Substitutions in a minibinder against a fasciclin domain-containing protein

The target was a fasciclin domain-containing protein from Cyanobacteriota.

Target sequence: MTRLSKLTSHCLKVAGIGFTSLLIALPVTAQSTSSQSITQIAGSNDSFDVLVSLMDHAGILEAFNGSNGKEFTVFAPTDDAFGRLSEGTIESLYKPENRETLLDVLAYHVIGGSITSDQLASGAVDSKNGLPLQVNVGQQVTINDATVRAADITANNGVIHAIDTVLIPQR

Starting binder sequence: SEELFREMRDAFLEVNRNQGDEALARRFVERFGGHVELYDRLADDLLRDEPLKYMGSFIRRILRRFARRARAAAQ

The two are predicted to dock like this:
Amino acid sequence: MTRLSKLTSHCLKVAGIGFTSLLIALPVTAQSTSSQSITQIAGSNDSFDVLVSLMDHAGILEAFNGSNGKEFTVFAPTDDAFGRLSEGTIESLYKPENRETLLDVLAYHVIGGSITSDQLASGAVDSKNGLPLQVNVGQQVTINDATVRAADITANNGVIHAIDTVLIPQR
Amino acid sequence: SEELFREMRDAFLEVNRNQGDEALARRFVERFGGHVELYDRLADDLLRDEPLKYMGSFIRRILRRFARRARAAAQ
């Protein structure tokens, strides 16, 4: 176990904790359907620091900025979800030798189209990396092992569903 | 000043080690938030070695948030 793994985990927690106590009780992003892209909504939400930085690092963040006319549904792991990964995993995703793995993981979190929680049905849905996600609609919506904790964060080019577990493709 | 930078770096790491201590995080922002000239240097120092070496997008995002909070608190 390295000191740097602990440092990365603590940086995530400081960012989340230090800023969440200053939140005004205004869930504007949940009500803001027409003016902001997925990129803008995720980028302004402190709960998605790791996801946004990985997408930026991979060079795909701006693909979700709404300029290309495409709609997406993003199953967005929170920083807590990334914190549940084994020690060193987050840091390894940033390494140049793992760039293809990073892109594969990120694309696994995306499906085509603007699909709200009411439109999800139990069964398999194809992700952007070509592998299926298993959707289960019950008391809660799950995507593989991950539970949707905040659904229907609506953007002008799609929908974000916050999930509590990182989706890891099995090839 | 080298002493101020070292104090800032050590305080940043301490806030990191003490998750959930809102008062500690607030004191960091109050003490160092006005020293935006040191934030790039702190990022460079943190990015010196693995595993943080490649995490510039993350580190800069976090530090920009602290700087924004400090400006808001000063206003």

All structures and binding outcomes were computed from models of the complex rather than measured.

Trial 1 applied Glu22Lys+Arg61Met to the starting design, the first incumbent. Binder Glu22 had hydrogen-bonded to target Ser21, while binder Arg61 had bonded to the target's Gly43 backbone, touched its Val52 and formed a salt bridge with its Asp49. The variant was predicted to bind far less strongly than the incumbent. No reliable pose emerged, possibly because methionine cannot replace arginine's polar contacts, although the charge reversal at position 22 may have contributed.

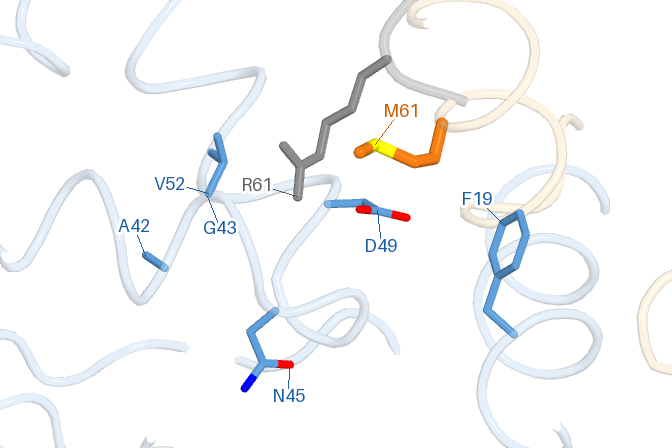
Arg61Met, with the old side chain gray, the new one orange and target residues, including Gly43, Asp49 and Val52, blue. Dashes in these pictures mark polar contacts in a single prediction; the text follows the consensus of the predictions, so the two can differ.

Trial 2 tested Ser57Pro+Arg65Lys. The serine had hydrogen-bonded to the backbone of target Ser53, and the arginine had paired with target Asp46 and Asp49. Applied to the incumbent, the substitutions strongly disfavored modelled binding. The binder could not be placed with confidence. Proline lacks a backbone amide hydrogen and may have distorted the binder's fourth helix, which supplied most of the contacts.

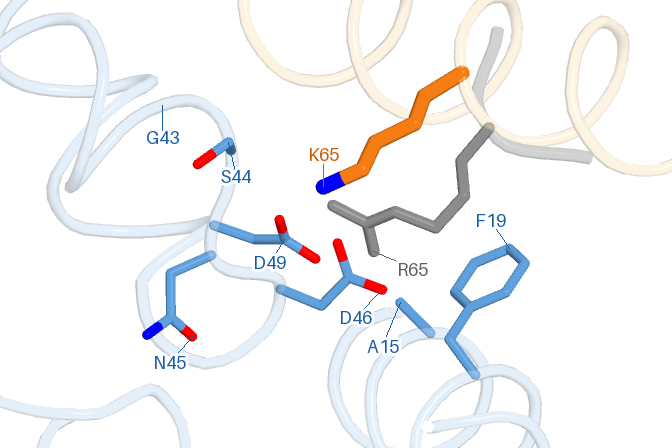
Arg65Lys near target Asp46 and Asp49.

Trial 3 made Asn16Phe in the binder's first helix, where the asparagine had contacted target His10. Predicted affinity decreased relative to the incumbent. The pose shifted, the phenylalanine lay against target Glu91, and polar contacts were both gained and lost elsewhere. A nonpolar ring was probably a poor partner for that acidic residue.

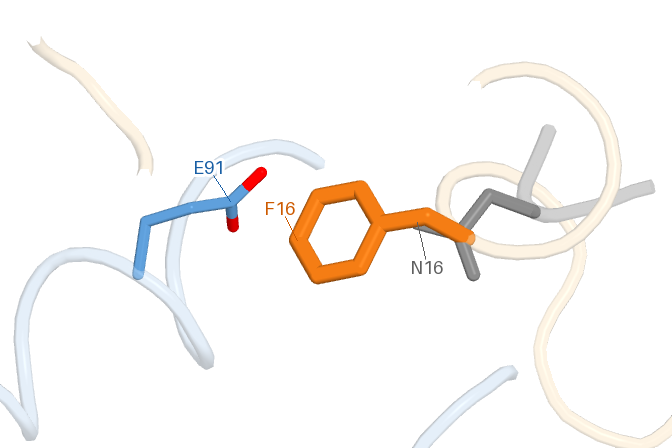
Asn16Phe beside target Glu91.

Trial 4 introduced Gln19Met+Arg65Lys. The glutamine, in a binder loop, had rested on target His10 and Lys13, and the arginine had bridged target Asp46 and Asp49. This binder was a far stronger predicted hit and became the incumbent. In a shifted pose, the methionine met target Val50 and Ile90, the lysine kept the salt bridge to target Asp49, and binder Arg68 paired with target Asp46. A flexible side chain reaching that hydrophobic patch may have helped, but neither substitution was tested alone.

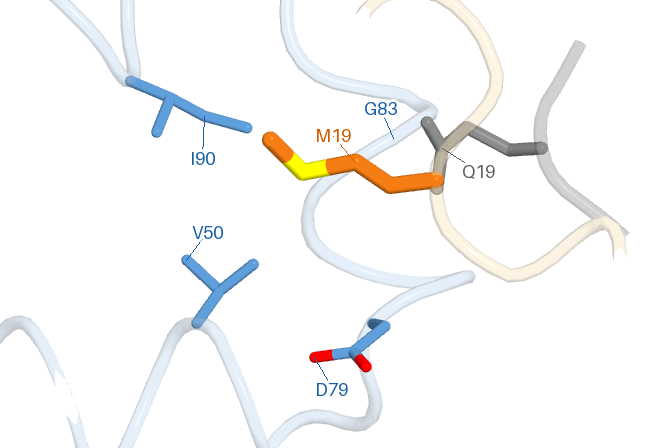
Gln19Met near target Val50, Asp79 and Ile90.

Trial 5 combined Phe58Asn+Arg61Gln in the fourth helix. The phenylalanine had packed against target Val50, Ser53 and Tyr94, and the arginine had engaged target Gly43, Asp49 and Val52. The modelled interface was plausibly far less stable. No dependable pose was found, perhaps because the two amides supplied neither the ring's hydrophobic surface nor the arginine's charge.

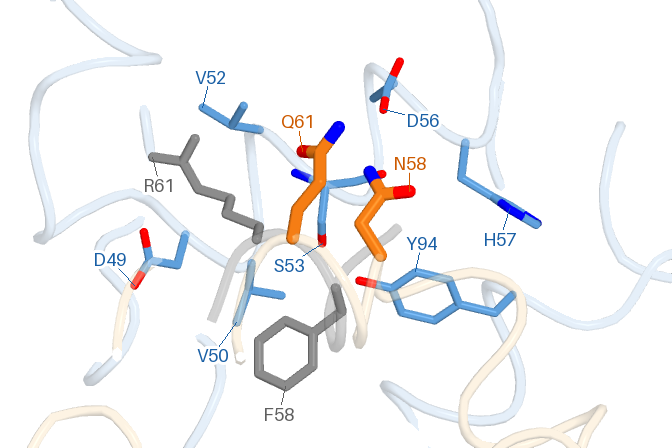
Phe58Asn+Arg61Gln facing target Asp49, Val50, Ser53 and Tyr94.

Trial 6 made Glu50Leu at a loop residue that had only grazed target Lys95. The model suggested that this greatly hindered recognition of the target. The binder's placement became uncertain. Attraction to the lysine may have mattered, but so slight a contact did not explain so large an effect.

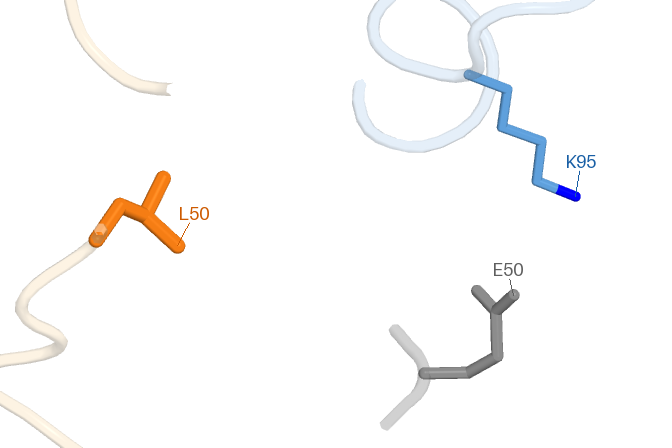
Glu50Leu beside target Lys95.

Trial 7 tested Leu52Asp+Phe58Trp. The leucine had lightly touched target Glu91, and the phenylalanine had sat against target Val50, Ser53 and Tyr94. In the prediction, the variant seemed to bind much less strongly than the incumbent. It had no credible pose. Aspartate may have repelled the target glutamate, tryptophan may have been too bulky, or both.

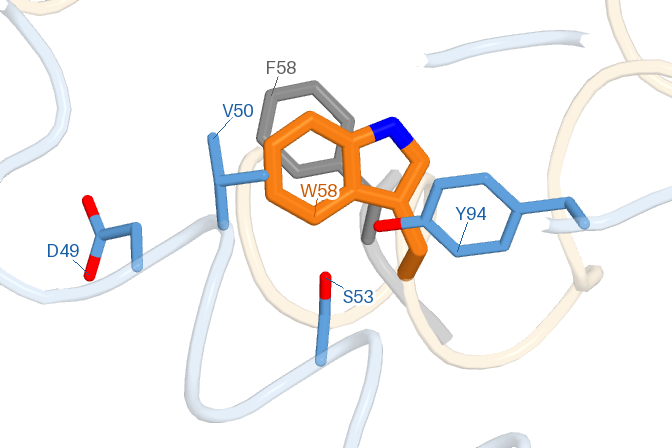
Phe58Trp near target Val50, Ser53 and Tyr94.

Trial 8 made Met19Arg, replacing the side chain that had covered target Val50 and Ile90. The substitution was predicted to be roughly binding-neutral and was not carried forward. The arginine formed a salt bridge with target Glu91, which plausibly offset the lost hydrophobic packing.

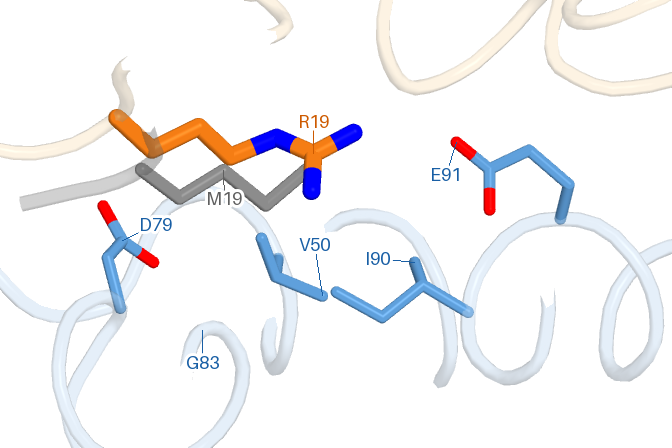
Met19Arg near target Val50, Ile90 and Glu91.

Trial 9 introduced Glu50Gln at the loop position marginally in contact with target Lys95. Computed affinity fell sharply relative to the incumbent, and no reliable complex was obtained. Since the similarly sized glutamine fared as leucine had, the negative charge probably mattered, though the contacts did not show how.

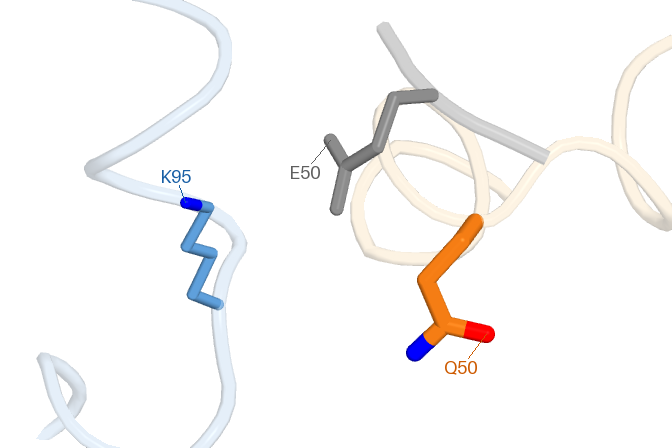
Glu50Gln beside target Lys95.

Trial 10 tested Phe58Leu, where the ring had contacted target Val50, Ser53 and Tyr94. This binder was a stronger predicted hit and became the incumbent. The leucine retained those partners, also touched target Asp49, and had a backbone hydrogen bond with target Ser53. Binder Ser57 now bonded to that serine's side chain instead of its backbone, while binder Ile62 lost contact with target Asp49. A smaller but still hydrophobic residue apparently fitted the site better.

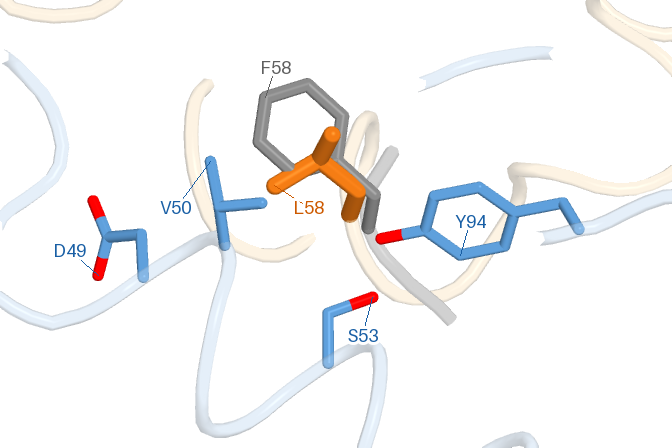
Phe58Leu among target Asp49, Val50, Ser53 and Tyr94.

Trial 11 combined Met19Trp+Ser57Trp. The methionine had lain against target Val50, Asp79 and Ile90, and the serine had hydrogen-bonded to target Ser53. The computed interface was plausibly much less stable. Binder Trp19 touched target Val50 and Ile90, and binder Trp57 touched target Val52 and Ser53 without the hydrogen bond. Binder Leu58 also lost its bond to target Ser53 and its packing on target Tyr94, suggesting that the added bulk disturbed neighboring contacts.

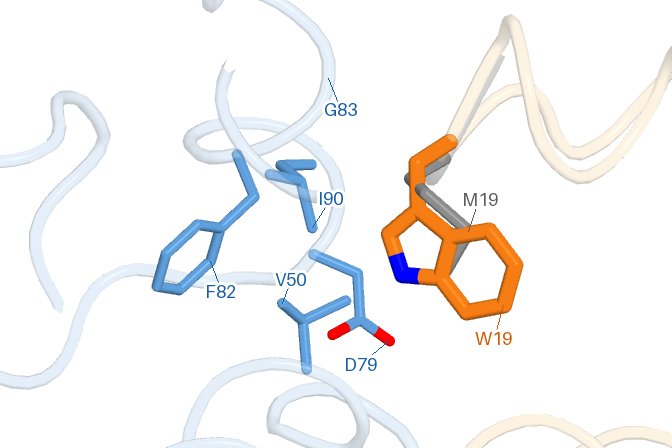
Met19Trp near target Val50, Asp79 and Ile90.

Trial 12 applied Arg17Lys+Lys65Asn. The arginine had just reached target Glu87, while the lysine had touched target Asp46 and paired with target Asp49. The model suggested that the pair severely hindered recognition. No pose was well supported. Loss of charge at position 65 was a likelier cause than the conservative change at 17, but the two were not separated.

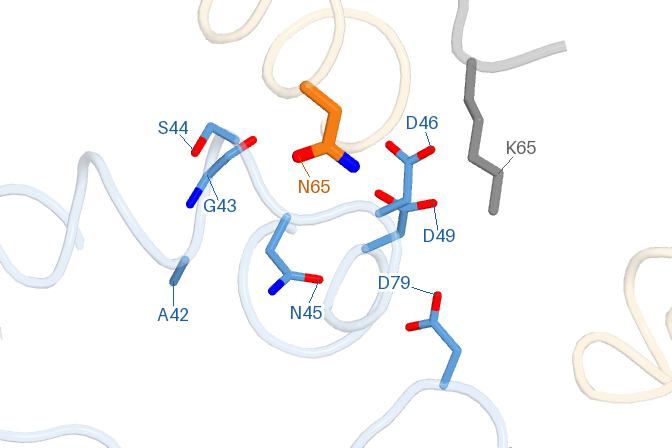
Lys65Asn near target Asp46 and Asp49.

Trial 13 made Leu58Lys, where the leucine had nestled among target Asp49, Val50, Ser53 and Tyr94. The variant was expected to bind far less strongly than the incumbent, and its position was unresolved. Burying a charge beside the valine and tyrosine probably cost more than the nearby aspartate could repay.

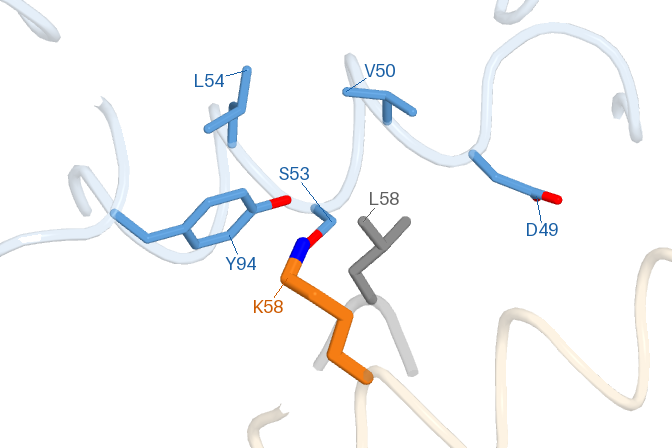
Leu58Lys among target Asp49, Val50, Ser53 and Tyr94.

Trial 14 tested Arg17Asp+Lys65Arg. Binder Arg17 had brushed target Glu87, and binder Lys65 had formed a salt bridge with target Asp49. Together the substitutions heavily disfavored predicted binding and left no trustworthy pose. Arginine at 65 had been accommodated in the starting design, so repulsion between the new aspartate and the target glutamate was a plausible, unconfirmed cause.

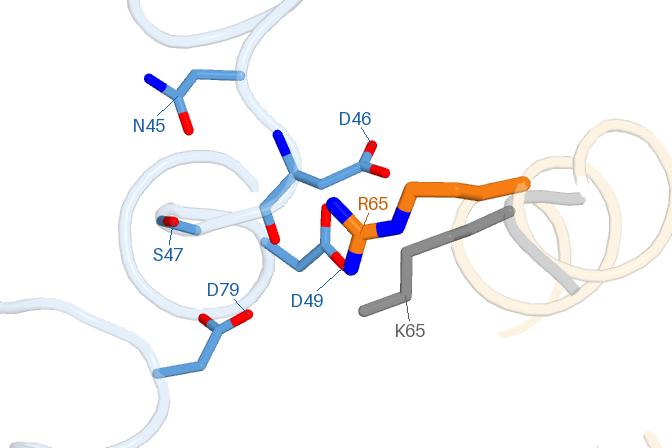
Lys65Arg near target Asp46 and Asp49.

Trial 15 introduced Met55Leu in the fourth helix, where the methionine had packed against target Glu91 and Tyr94. Predicted affinity dropped greatly relative to the incumbent. The pose shifted, yet the leucine touched the same residues, so the contacts left the result unexplained. Its branched shape may have fitted less easily than the flexible methionine.

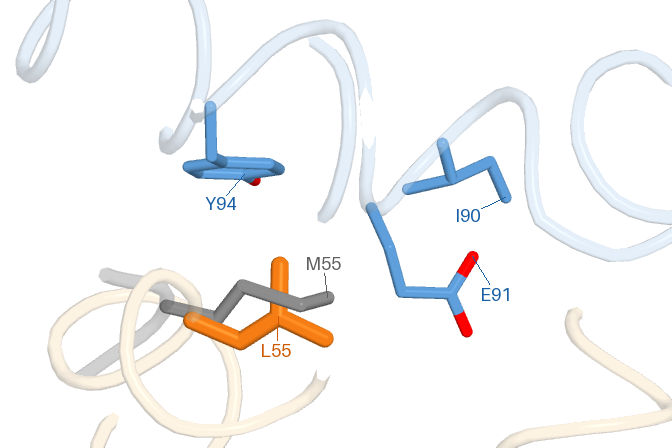
Met55Leu beside target Ile90, Glu91 and Tyr94.

Trial 16 combined Tyr54Leu+Arg61Trp. The tyrosine had lain across target Tyr94, Lys95 and Pro96, and the arginine had engaged target Gly43, Asp49 and Val52. This binder was a far weaker predicted hit than the incumbent and could not be positioned reliably. Losing either the broad aromatic contact or the salt bridge could have been responsible.

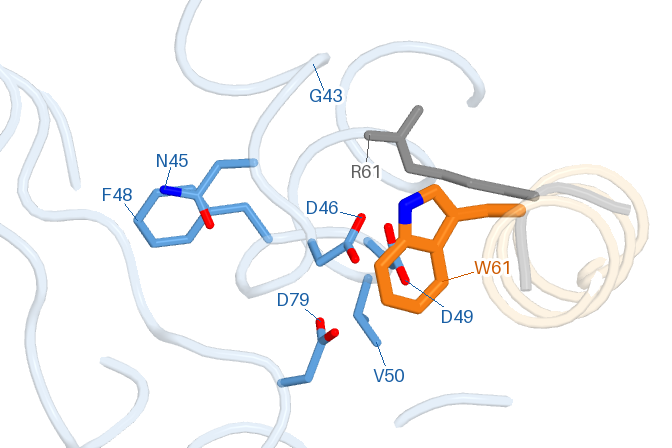
Arg61Trp near target Gly43, Asp46 and Asp49.

Trial 17 applied Lys65Tyr+Arg68Leu to residues that had formed salt bridges with target Asp49 and Asp46, respectively. The modelled interface was plausibly far less stable, with no convincing pose. Removing both positive charges probably left this acidic patch poorly complemented.

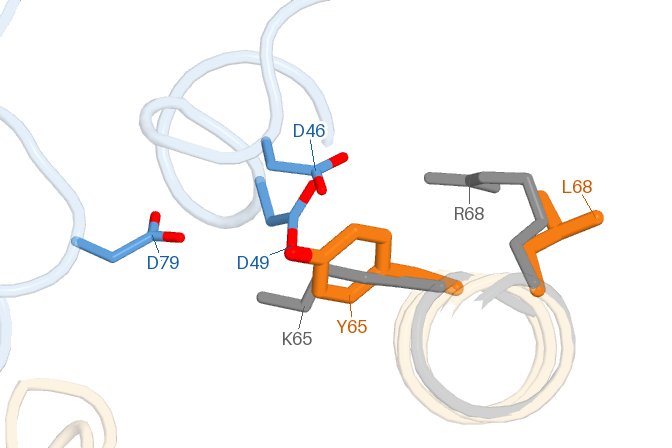
Lys65Tyr+Arg68Leu facing target Asp46, Asp49 and Asp79.

Trial 18 made Arg61Tyr, where the arginine had bonded to the backbone of target Gly43 and paired with target Asp49. The model suggested that this greatly hindered recognition, and it gave no secure placement. As in every trial that replaced this arginine, its combination of charge, reach and hydrogen bonding was lost, which likely explained the result.

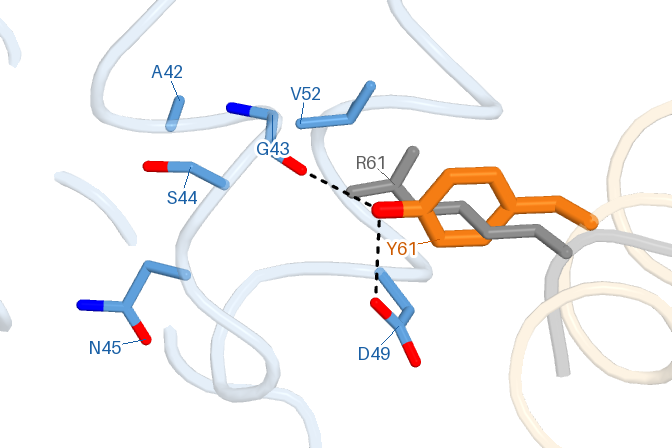
Arg61Tyr near target Gly43, Asp49 and Val52.

The best design overall was that of trial 10, carrying Gln19Met+Phe58Leu+Arg65Lys. Its interface was modelled with confidence, and its predicted binding was far better than that of the start.

Final binder sequence: SEELFREMRDAFLEVNRNMGDEALARRFVERFGGHVELYDRLADDLLRDEPLKYMGSLIRRILRKFARRARAAAQ

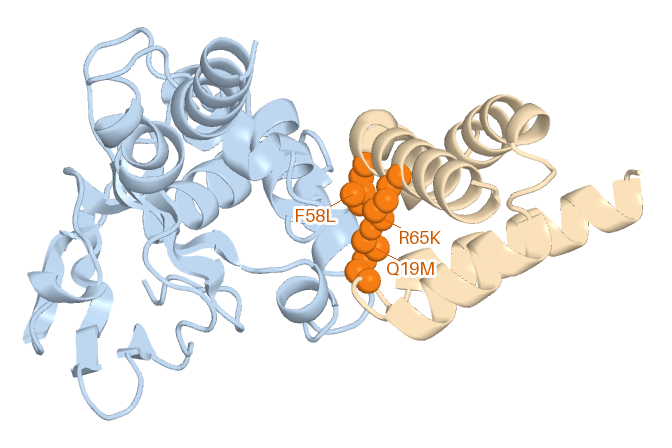
The final complex, with the target pale blue, the binder pale orange and the side chains that differ from the start as orange spheres.

The predictions favored a binder whose fourth helix combined positive charge with closely fitted packing. Binder Arg61 and Lys65 paired with target Asp49, and binder Arg68 and Arg69 with target Asp46. Position 58 preferred a medium-sized hydrophobic leucine against target Val50 and Tyr94, beside a small hydrogen-bonding serine at 57. The binder's aromatic Tyr54 and flexible Met55 covered the surface around target Tyr94. Outside that helix, position 19 accepted a long, flexible methionine or arginine, position 16 favored asparagine over phenylalanine, and position 50 favored glutamate. The predictions argued against replacing binder Arg61, neutralizing position 50, or placing lysine at 58 or leucine at 55. On the less certain evidence of paired substitutions, they also disfavored losing the charges at 65 and 68, acidic residues at 17 or 52, proline at 57, and tryptophan at 19, 57 or 58.